# Editing an antibody against tomato pathogenesis-related leaf protein 4

The starting design is an antibody Fv that sits on a loop-rich face of pathogenesis-related leaf protein 4 from tomato (Solanum lycopersicum). Every structure and outcome here is a computed prediction, with no experiment behind it.

Target sequence: QNSPQDYLAVHNDARAQVGVGPMSWDANLASRAQNYANSRAGDCNLIHSGAGENLAKGGGDFTGRAAVQLWVSERPDYNYATNQCVGGKMCGHYTQVVWRNSVRLGCGRARCNNGWWFISCNYDPVGNWVGERPY

Starting design: VH: EVQLVQSGAEVKKPGESLKISCKGSGYTSITFYIGWVRQMPGKGLEWMGMIFMHNSDTRYSPSFQGQVTISADKSITTAYLQWSSLKASDTAMYYCARSDPTVTKPVVDPWGQGTLVTVSS VL: DIVMTQTPLSSPVTLGQPASISCRSSQSLLNIYGIQLLSWLQQRPGQPPRLLIYKASNRFSGVPDRFSGSGAGTDFTLKISRVEAEDVGVYYCMQLLQRPLTFGGGTKVEIK

In silico complex, binder last:
């Protein structure tokens, strides 16, 4: 499953839990994300194409919801009081998901040559300003 | 297609208040930032702050925090810069510019035409 | 705050000759996505600034190919391969990595 609602529902649930307004779908961001995902299908490597981008890959039935749930699973690794990720862990996917001023979302998914799925989501405005809290 | 049009030049006395405007046209949404930039006569550019038009979230440069107020009326796609009490040292050209830190083009474009503010006794 | 230092302050240039402007930042402008968040602006006399280069090396729409940007990290360069009369003005670098956004002090390009 890979509908806009699959991505939006998980994003907006996480945002609501921290008092941040919902995102809406943007077809131009979705087109960019889809084109990028298609371009990575050959190697399926998680290489960023730009700022304001969350990437994921997975085997089997790797859905849009599963990708966003993976990013949201970083929530325990984010320390709001210090605005830092705990113990060198990654938390930047989560902070982008809940970034207050990122209000437009577009995502795409491509089947990789190895049978896995590659997912890219793009955010606008870009979040994760250095030294700033997401909310 | 997309433009920022600023209010006209102002001549003021010290102690007077002032509110200048930056109106956007050609936009289909308000999910962008407007920044304000000061240029004192014969000097370079100084970033004063920016506002996210969607929700009025505002960031100031430390040098301008408490010195000016940046605000917006999103219903008419307009950002404002205002002083409660002008000083002679506020004499400058003031520009607005859209900041659009998108995935592919982290740019500052377009710029307004500028508003010259002259403060003299 | 990220301090941006430009050199030279003034660059008088013979028409048709190259100009080179340097910008140094107090910290790396490379973000976690591998993007150099450095822009170059041109301000012609009596006009607002306009964007020339973003992401250190990408020409903005409508900018002639005689303008080129290069550099990474803390050291960046704007080059004009053959200066024309219309290139007279002040050039600024600007970082977009973190707020407050900051500018270099400017470099005046003029015809000698």
């Amino acid at each position: 499953q890979n509908s806009p609602q699959d991505y939006l529902a998980v994003h907006n649930d996480a945002r609501a839990q921290v008092g941040v307004g919902p995102m809406s779908w943007d077809a131009n961001l979705a087109s960019r994300a889809q084109n990028y995902a298609n371009s990575r299908a050959g190697d399926c490597n998680l290489i960023h194409s730009g700022a304001g981008e969350n990437l994921a890959k997975g085997g089997g039935d790797f859905t849009g919801r599963a990708a966003v749930q993976l990013w949201v699973s970083e929530r325990p690794d984010y320390n709001y009081a210090t605005n830092q990720c705990v113990g060198g862990k990654m938390c930047g996917h989560y902070t982008q998901v809940v970034w207050r001023n990122s209000v437009r979302l577009g995502c795409g998914r491509a089947r990789c040559n190895n049978g896995w799925w590659f997912i890219s989501c793009n955010y606008d405005p870009v979040g994760n300003w250095v030294g700033e809290r997401p909310y | 297609e997309v433009q920022l049009v600023q209010s006209g030049a102002e001549v003021k006395k010290p102690g007077e208040s002032l509110k200048i405007s930056c109106k956007g046209s050609g936009y289909t949404s308000i999910t962008f930032y407007i920044g304000w930039v000061r240029q004192m006569p014969g000097k370079g550019l100084e970033w004063m702050g920016m506002i996210f038009m969607h929700n009025s979230d505002t960031r100031y440069s430390p040098s301008f925090q408490g010195q000016v107020t940046i605000s917006a009326d999103k219903s008419i796609t307009t950002a404002y810069l205002q002083w409660s009490s002008l000083k002679a040292s506020d004499t400058a050209m003031y520009y607005c510019a859209r900041s659009d830190p998108t995935v592919t083009k982290p740019v500052v474009d377009p710029w307004g035409q500028g508003t010259l503010v002259t403060v003299s006794s | 705050d990220i301090v941006m230092t430009q050199t030279p302050l003034s660059s008088p240039v013979t028409l048709g000759q190259p100009a080179s402007i340097s910008c140094r930042s107090s910290q790396s402008l490379l973000n976690i996505y591998g993007i150099q968040l450095l822009s170059w602006l041109q301000q012609r006399p009596g006009q607002p600034p306009r964007l020339l280069i973003y992401k250190a090396s990408n020409r903005f729409s409508g900018v002639p190919d005689r303008f080129s940007g290069s550099g990474a990290g803390t050291d960046f360069t704007l080059k004009i391969s053959r200066v024309e009369a219309e290139d007279v003005g002040v050039y600024y670098c600007m970082q977009l990595l973190q707020r407050p956004l900051t500018f270099g002090g400017g470099t005046k390009v003029e015809i000698k």

Binder residues carry H: for the heavy chain or L: for the light chain, and target residues have no prefix. Numbering runs sequentially along each chain and follows no antibody scheme.

The heavy chain's CDR-H1 and CDR-H2 loops meet N101, V103, R104 and P125. From CDR-H3, H:V103 lies against G50, A51, G52 and N122, making a backbone hydrogen bond with A51. In the light chain, CDR-L1 covers the loop around G50, while CDR-L3 rests on W129 and V130. Both H:R59 and L:R99 form salt bridges with E132.

1. What does H:T102→S do in CDR-H3? Result: predicted binding is about the same, and the edit is not kept. Threonine only grazes D124 and V126, and serine does likewise while also brushing A51. The methyl group that distinguishes the two side chains appears to contribute little here.

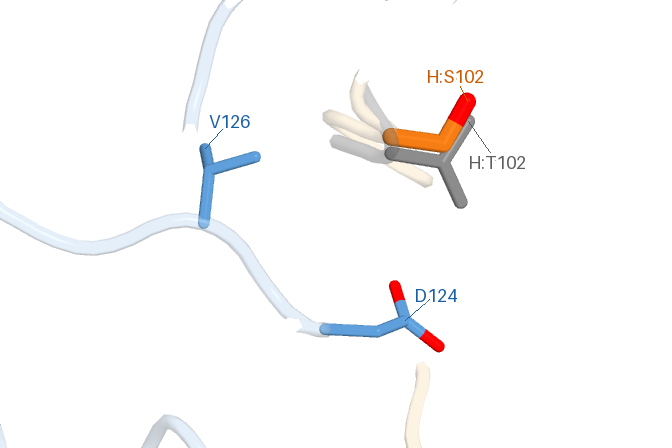
H:T102→S beside D124 and V126, with the old side chain in gray, the new one in orange and target residues in blue. Dashes in these pictures mark polar contacts in a single prediction; the text counts only contacts that most of the models share.

2. How does H:H54→Y in CDR-H2 fare together with H:S99→L, H:T104→D and H:V107→T in CDR-H3? Result: a slight predicted gain makes this the best design so far, and all four edits carry forward. Tyrosine settles against V103, which histidine only skimmed. Aspartate turns a marginal contact with R32 into packing and a salt bridge, as suits an acid beside an arginine. H:L99 just reaches W129, and H:107 has no stable target contact before or after. Elsewhere, H:Y33 loses its hydrogen bond to N101 and H:P101 leaves W129. The tyrosine and aspartate are plausible contributors, but neither is tested alone.

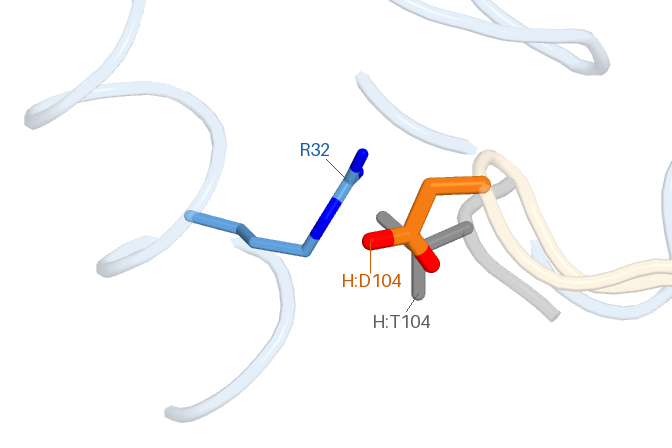
H:T104→D next to the target's R32.

3. Does lengthening an acidic CDR-H3 side chain with H:D109→E matter? Result: predicted binding hardly moves, so aspartate stays. Neither residue holds a steady contact with the target, and the charge is unchanged, which probably explains the indifference.

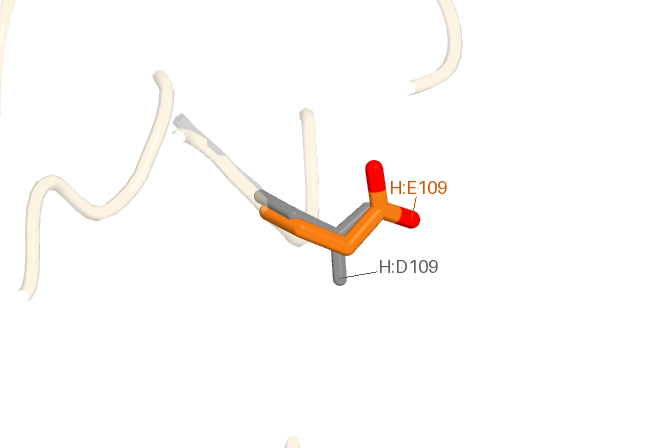
H:D109→E, with no target residue near enough to be drawn.

4. What comes of pairing H:D100→K with H:T102→S in CDR-H3? Result: the variant is expected to bind about as well as the best design so far, and it is set aside. Aspartate sits close to the like-charged D124, whereas lysine forms a salt bridge with it. H:T31 also gains a hydrogen bond to D124, and H:S102 remains peripheral. However, H:T31 loses packing with V103, L:I35 with A51 and L:Q98 with V130, which may offset the better charge match.

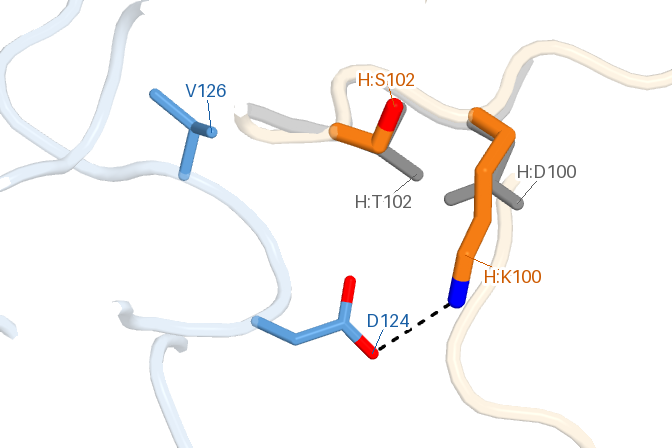
H:D100→K and H:T102→S with D124 and V126.

5. What happens with H:S29→W in CDR-H1, H:R59→K in CDR-H2, and L:L96→I and L:Q98→W in CDR-L3? Result: a large predicted loss, and none of the edits is kept. Beforehand, H:R59 pairs with E132 and L:Q98 rests on V130, while H:S29 and L:L96 lightly touch R104 and W129, respectively. The variant cannot be placed reliably on the target, so there are no new contacts to interpret. Two added tryptophans may be hard to accommodate, but any of the edits could be responsible.

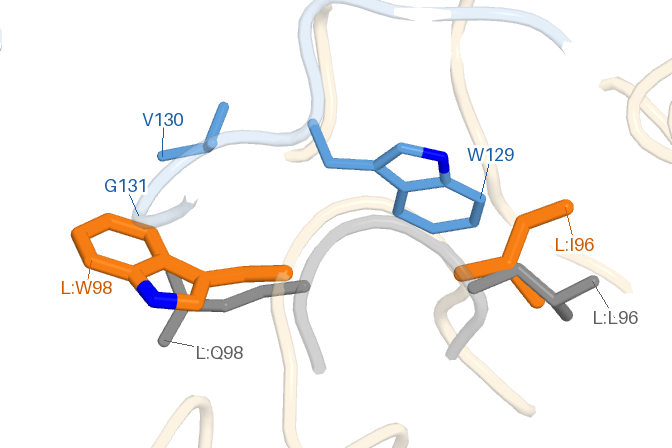
L:Q98→W and L:L96→I with W129, V130 and G131.

6. How does the target respond to H:V103→W in CDR-H3? Result: the edit is predicted to weaken binding, and valine stays. Tryptophan preserves the backbone hydrogen bond with A51 and the packing against R32, G50 and A51, but trades N122 for S49. Its neighbor H:D104 also stops packing against R32. The large ring probably fits this spot less neatly than a compact, branched side chain.

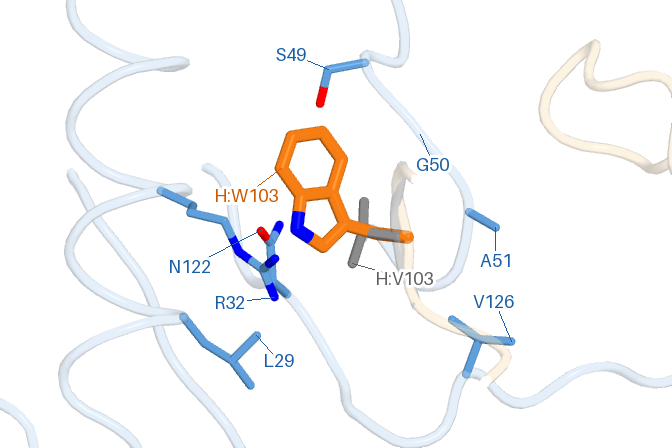
H:V103→W among R32, S49, G50, A51 and N122.

7. What if H:D100→K is combined with H:P106→F in CDR-H3? Result: this variant is expected to be a much stronger binder and becomes the best design so far, with both edits carried forward. Lysine again replaces a like-charge encounter with a salt bridge to D124. Where proline had no lasting target contact, phenylalanine packs against A51, V126 and W129, a nonpolar patch well suited to an aromatic ring. Because the lysine brought no net gain in variant 4, phenylalanine is the likelier driver, though it is never tested alone and the two may cooperate.

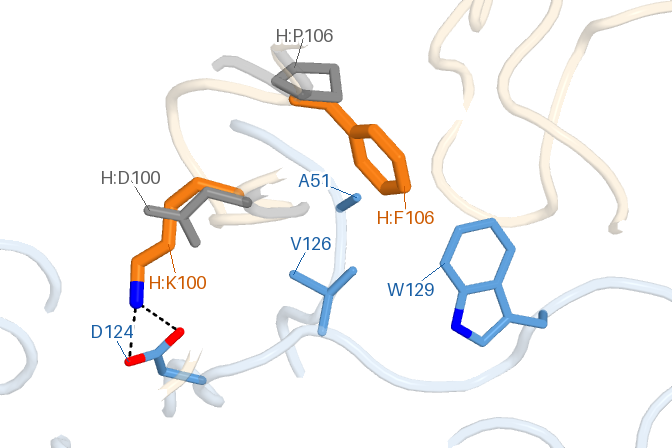
H:P106→F and H:D100→K with A51, D124, V126 and W129.

8. What is the effect of H:Y54→W in CDR-H2 plus L:R99→Y in CDR-L3? Result: the pair is predicted to weaken binding sharply and is dropped. Tryptophan keeps the contact with V103 and extends to R104. Tyrosine gives up the arginine's packing against W129 and its salt bridge with E132. In addition, L:L101 loses W129 and H:V103 loses G50. A looser hold around W129 may contribute, but the effects of the two edits cannot be separated.

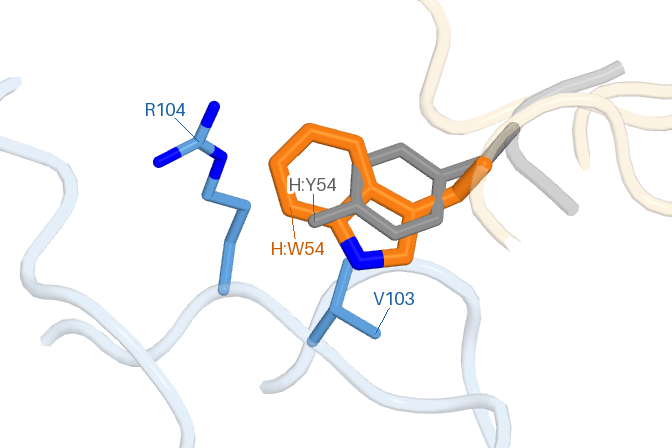
H:Y54→W beside the target's V103 and R104.

9. Where do H:S29→E in CDR-H1 and H:D57→N in CDR-H2 lead? Result: the variant is expected to be a weaker binder, so neither edit stays. Asparagine maintains the aspartate's hydrogen bond to N101. Glutamate makes a salt bridge with R104, which serine scarcely reached, but also comes close to the acidic D26 and D124. Meanwhile, H:F106 loses W129 and H:P101 loses P125. Repulsion and lost packing may outweigh the new bridge, although the asparagine could also play a part.

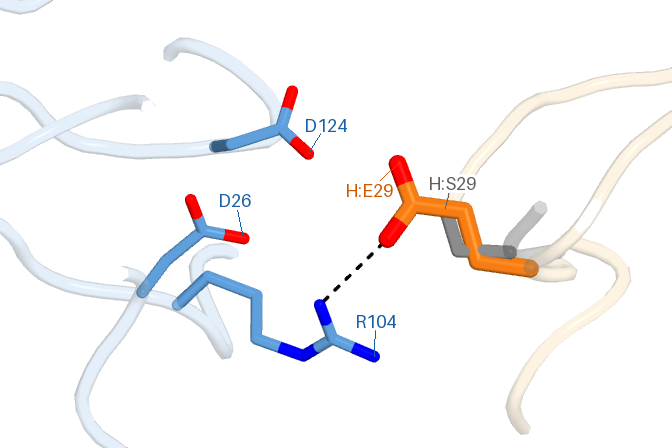
H:S29→E with D26, R104 and D124.

10. How does H:T102→S in CDR-H3 behave alongside L:R99→S in CDR-L3? Result: predicted binding is essentially level, and the best design so far stands. H:102 remains a glancing contact. The light-chain serine loses both the W129 packing and the E132 salt bridge, while elsewhere H:Y33 regains its hydrogen bond to N101 and H:F52 packs against V103. Such shifts may compensate. Either way, losing the arginine's contacts seems insufficient by itself to explain variant 8.

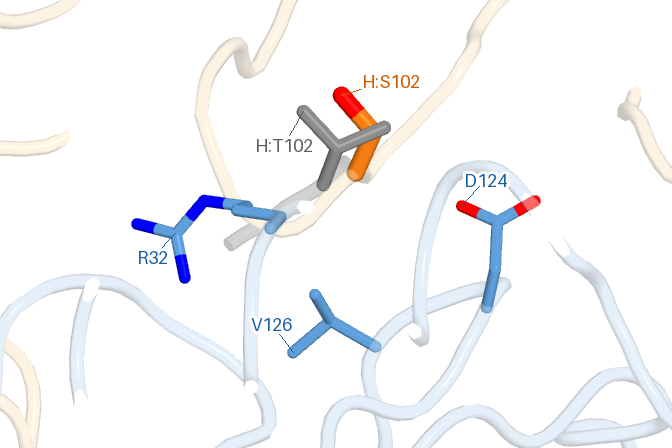
H:T102→S with R32, D124 and V126.

11. What does H:V103→L change in CDR-H3? Result: a predicted loss, so valine is retained. Leucine keeps G50, N122 and the backbone bond with A51, and adds contacts with S49 and E53. Next door, however, H:D104 loses both its packing and its salt bridge with R32. Taken with variant 6, this suggests that extra bulk at H:103 disturbs the way the loop sits, even when the side chain itself touches more of the target.

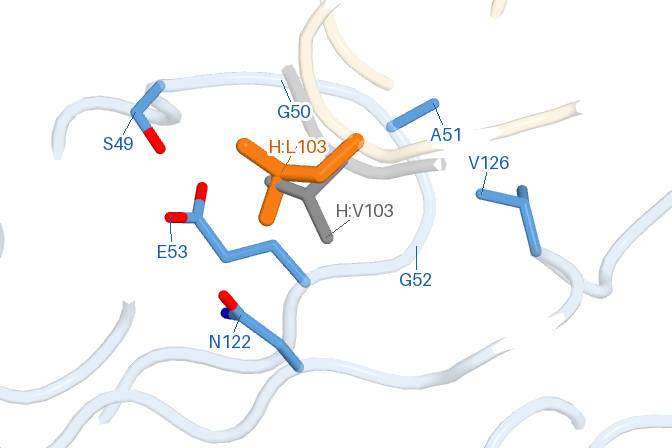
H:V103→L among S49, G50, A51, E53 and N122.

12. What does L:L96→I in CDR-L3 do on its own? Result: there is no appreciable change in predicted binding, and leucine stays. Both isomers only brush W129, so this edit alone is unlikely to account for variant 5. The salt bridge between H:K100 and D124 also disappears without an evident net cost, hinting that it is not essential.

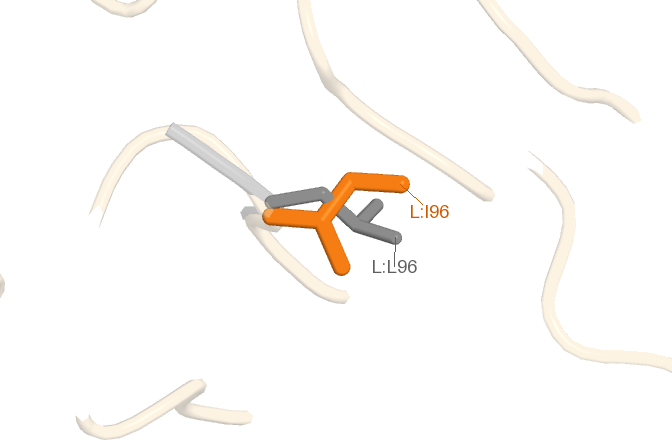
L:L96→I, with no target residue close enough to appear.

13. How do H:S29→E and H:Y33→N fare together in CDR-H1? Result: the variant is expected to be a far weaker binder and is discarded. Before the edits, the tyrosine lies against P125 and the serine grazes R104. Afterward, the model finds no dependable placement on the target. The glutamate also appeared in the milder loss of variant 9, so removing the ring from P125 may add to the damage, but no new contacts are available to confirm this.

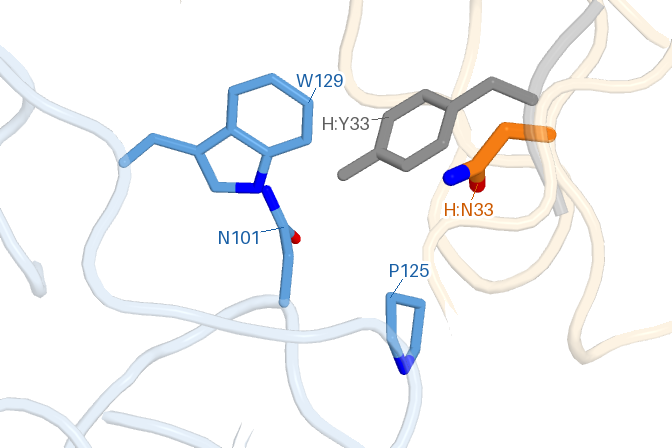
H:Y33→N with N101, P125 and W129.

14. What follows from L:Y33→T in CDR-L1? Result: the edit is predicted to strengthen binding slightly, and it is kept. Tyrosine spreads across H48, A51, G52 and E53 and makes a hydrogen bond to N128. Of these, threonine retains only H48, but it adds a hydrogen bond to the backbone of G50, while the adjacent L:I32 moves from N128 to M90. A short hydroxyl-bearing side chain may suit this glycine-rich loop, whose backbone is easy to reach.

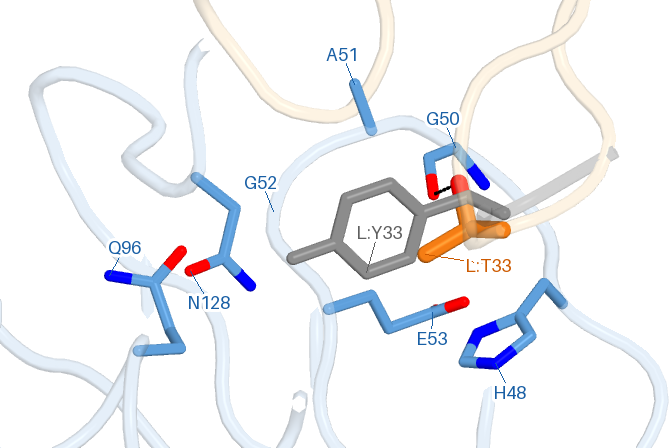
L:Y33→T with H48, G50, A51, G52, E53 and N128.

Variant 14 is the best design overall and is expected to be a much stronger binder than the start. It carries H:H54→Y, H:S99→L, H:D100→K, H:T104→D, H:P106→F, H:V107→T and L:Y33→T, and its interface is modelled with confidence.

Final design: VH: EVQLVQSGAEVKKPGESLKISCKGSGYTSITFYIGWVRQMPGKGLEWMGMIFMYNSDTRYSPSFQGQVTISADKSITTAYLQWSSLKASDTAMYYCARLKPTVDKFTVDPWGQGTLVTVSS VL: DIVMTQTPLSSPVTLGQPASISCRSSQSLLNITGIQLLSWLQQRPGQPPRLLIYKASNRFSGVPDRFSGSGAGTDFTLKISRVEAEDVGVYYCMQLLQRPLTFGGGTKVEIK

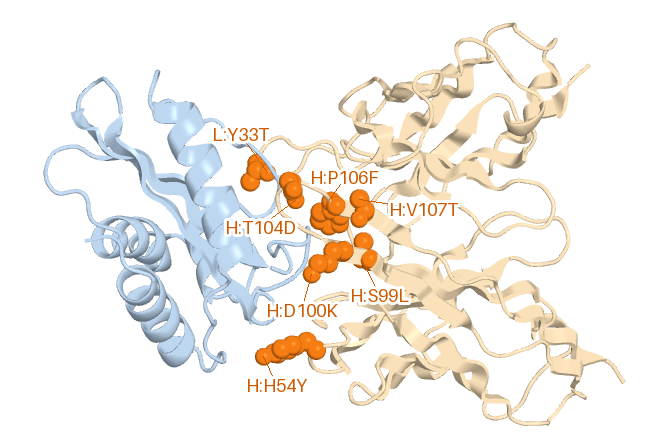
The whole final complex, with the target in pale blue, the binder in pale orange and side chains that differ from the start as orange spheres.

Against this target, the predictions favor an interface centered on CDR-H3. A compact valine at H:103 fits beside G50, A51 and N122, and backbone hydrogen bonds join H:V103 to A51 and H:P101 to V126. The largest predicted gain pairs an aromatic ring at H:106, against V126 and W129, with a positive charge at H:100, facing D124. Leucine at H:99, an acid at H:104 near R32 and tyrosine at H:54 against V103 have more modest support, since they arrived as part of a group.

Around that center, the favored design surrounds W129 with H:M50, H:L99, L:R99 and L:L101. It keeps rings at H:33 and H:52 against P125, hydrogen-bonding groups at H:55 and H:57 for N101, and a small polar residue at L:33 for the G50 backbone. Arginines at H:59 and L:99 face E132, though the light-chain bridge appears dispensable.

The clearest thing to avoid is a larger side chain at H:103. Glutamate or tryptophan at H:29, asparagine at H:33, and tryptophan at H:54 or L:98 are also suspect, although each appears only in combination with other edits. Conservative swaps at H:102, H:109 and L:96, which make little or no target contact, leave predicted binding about where it was.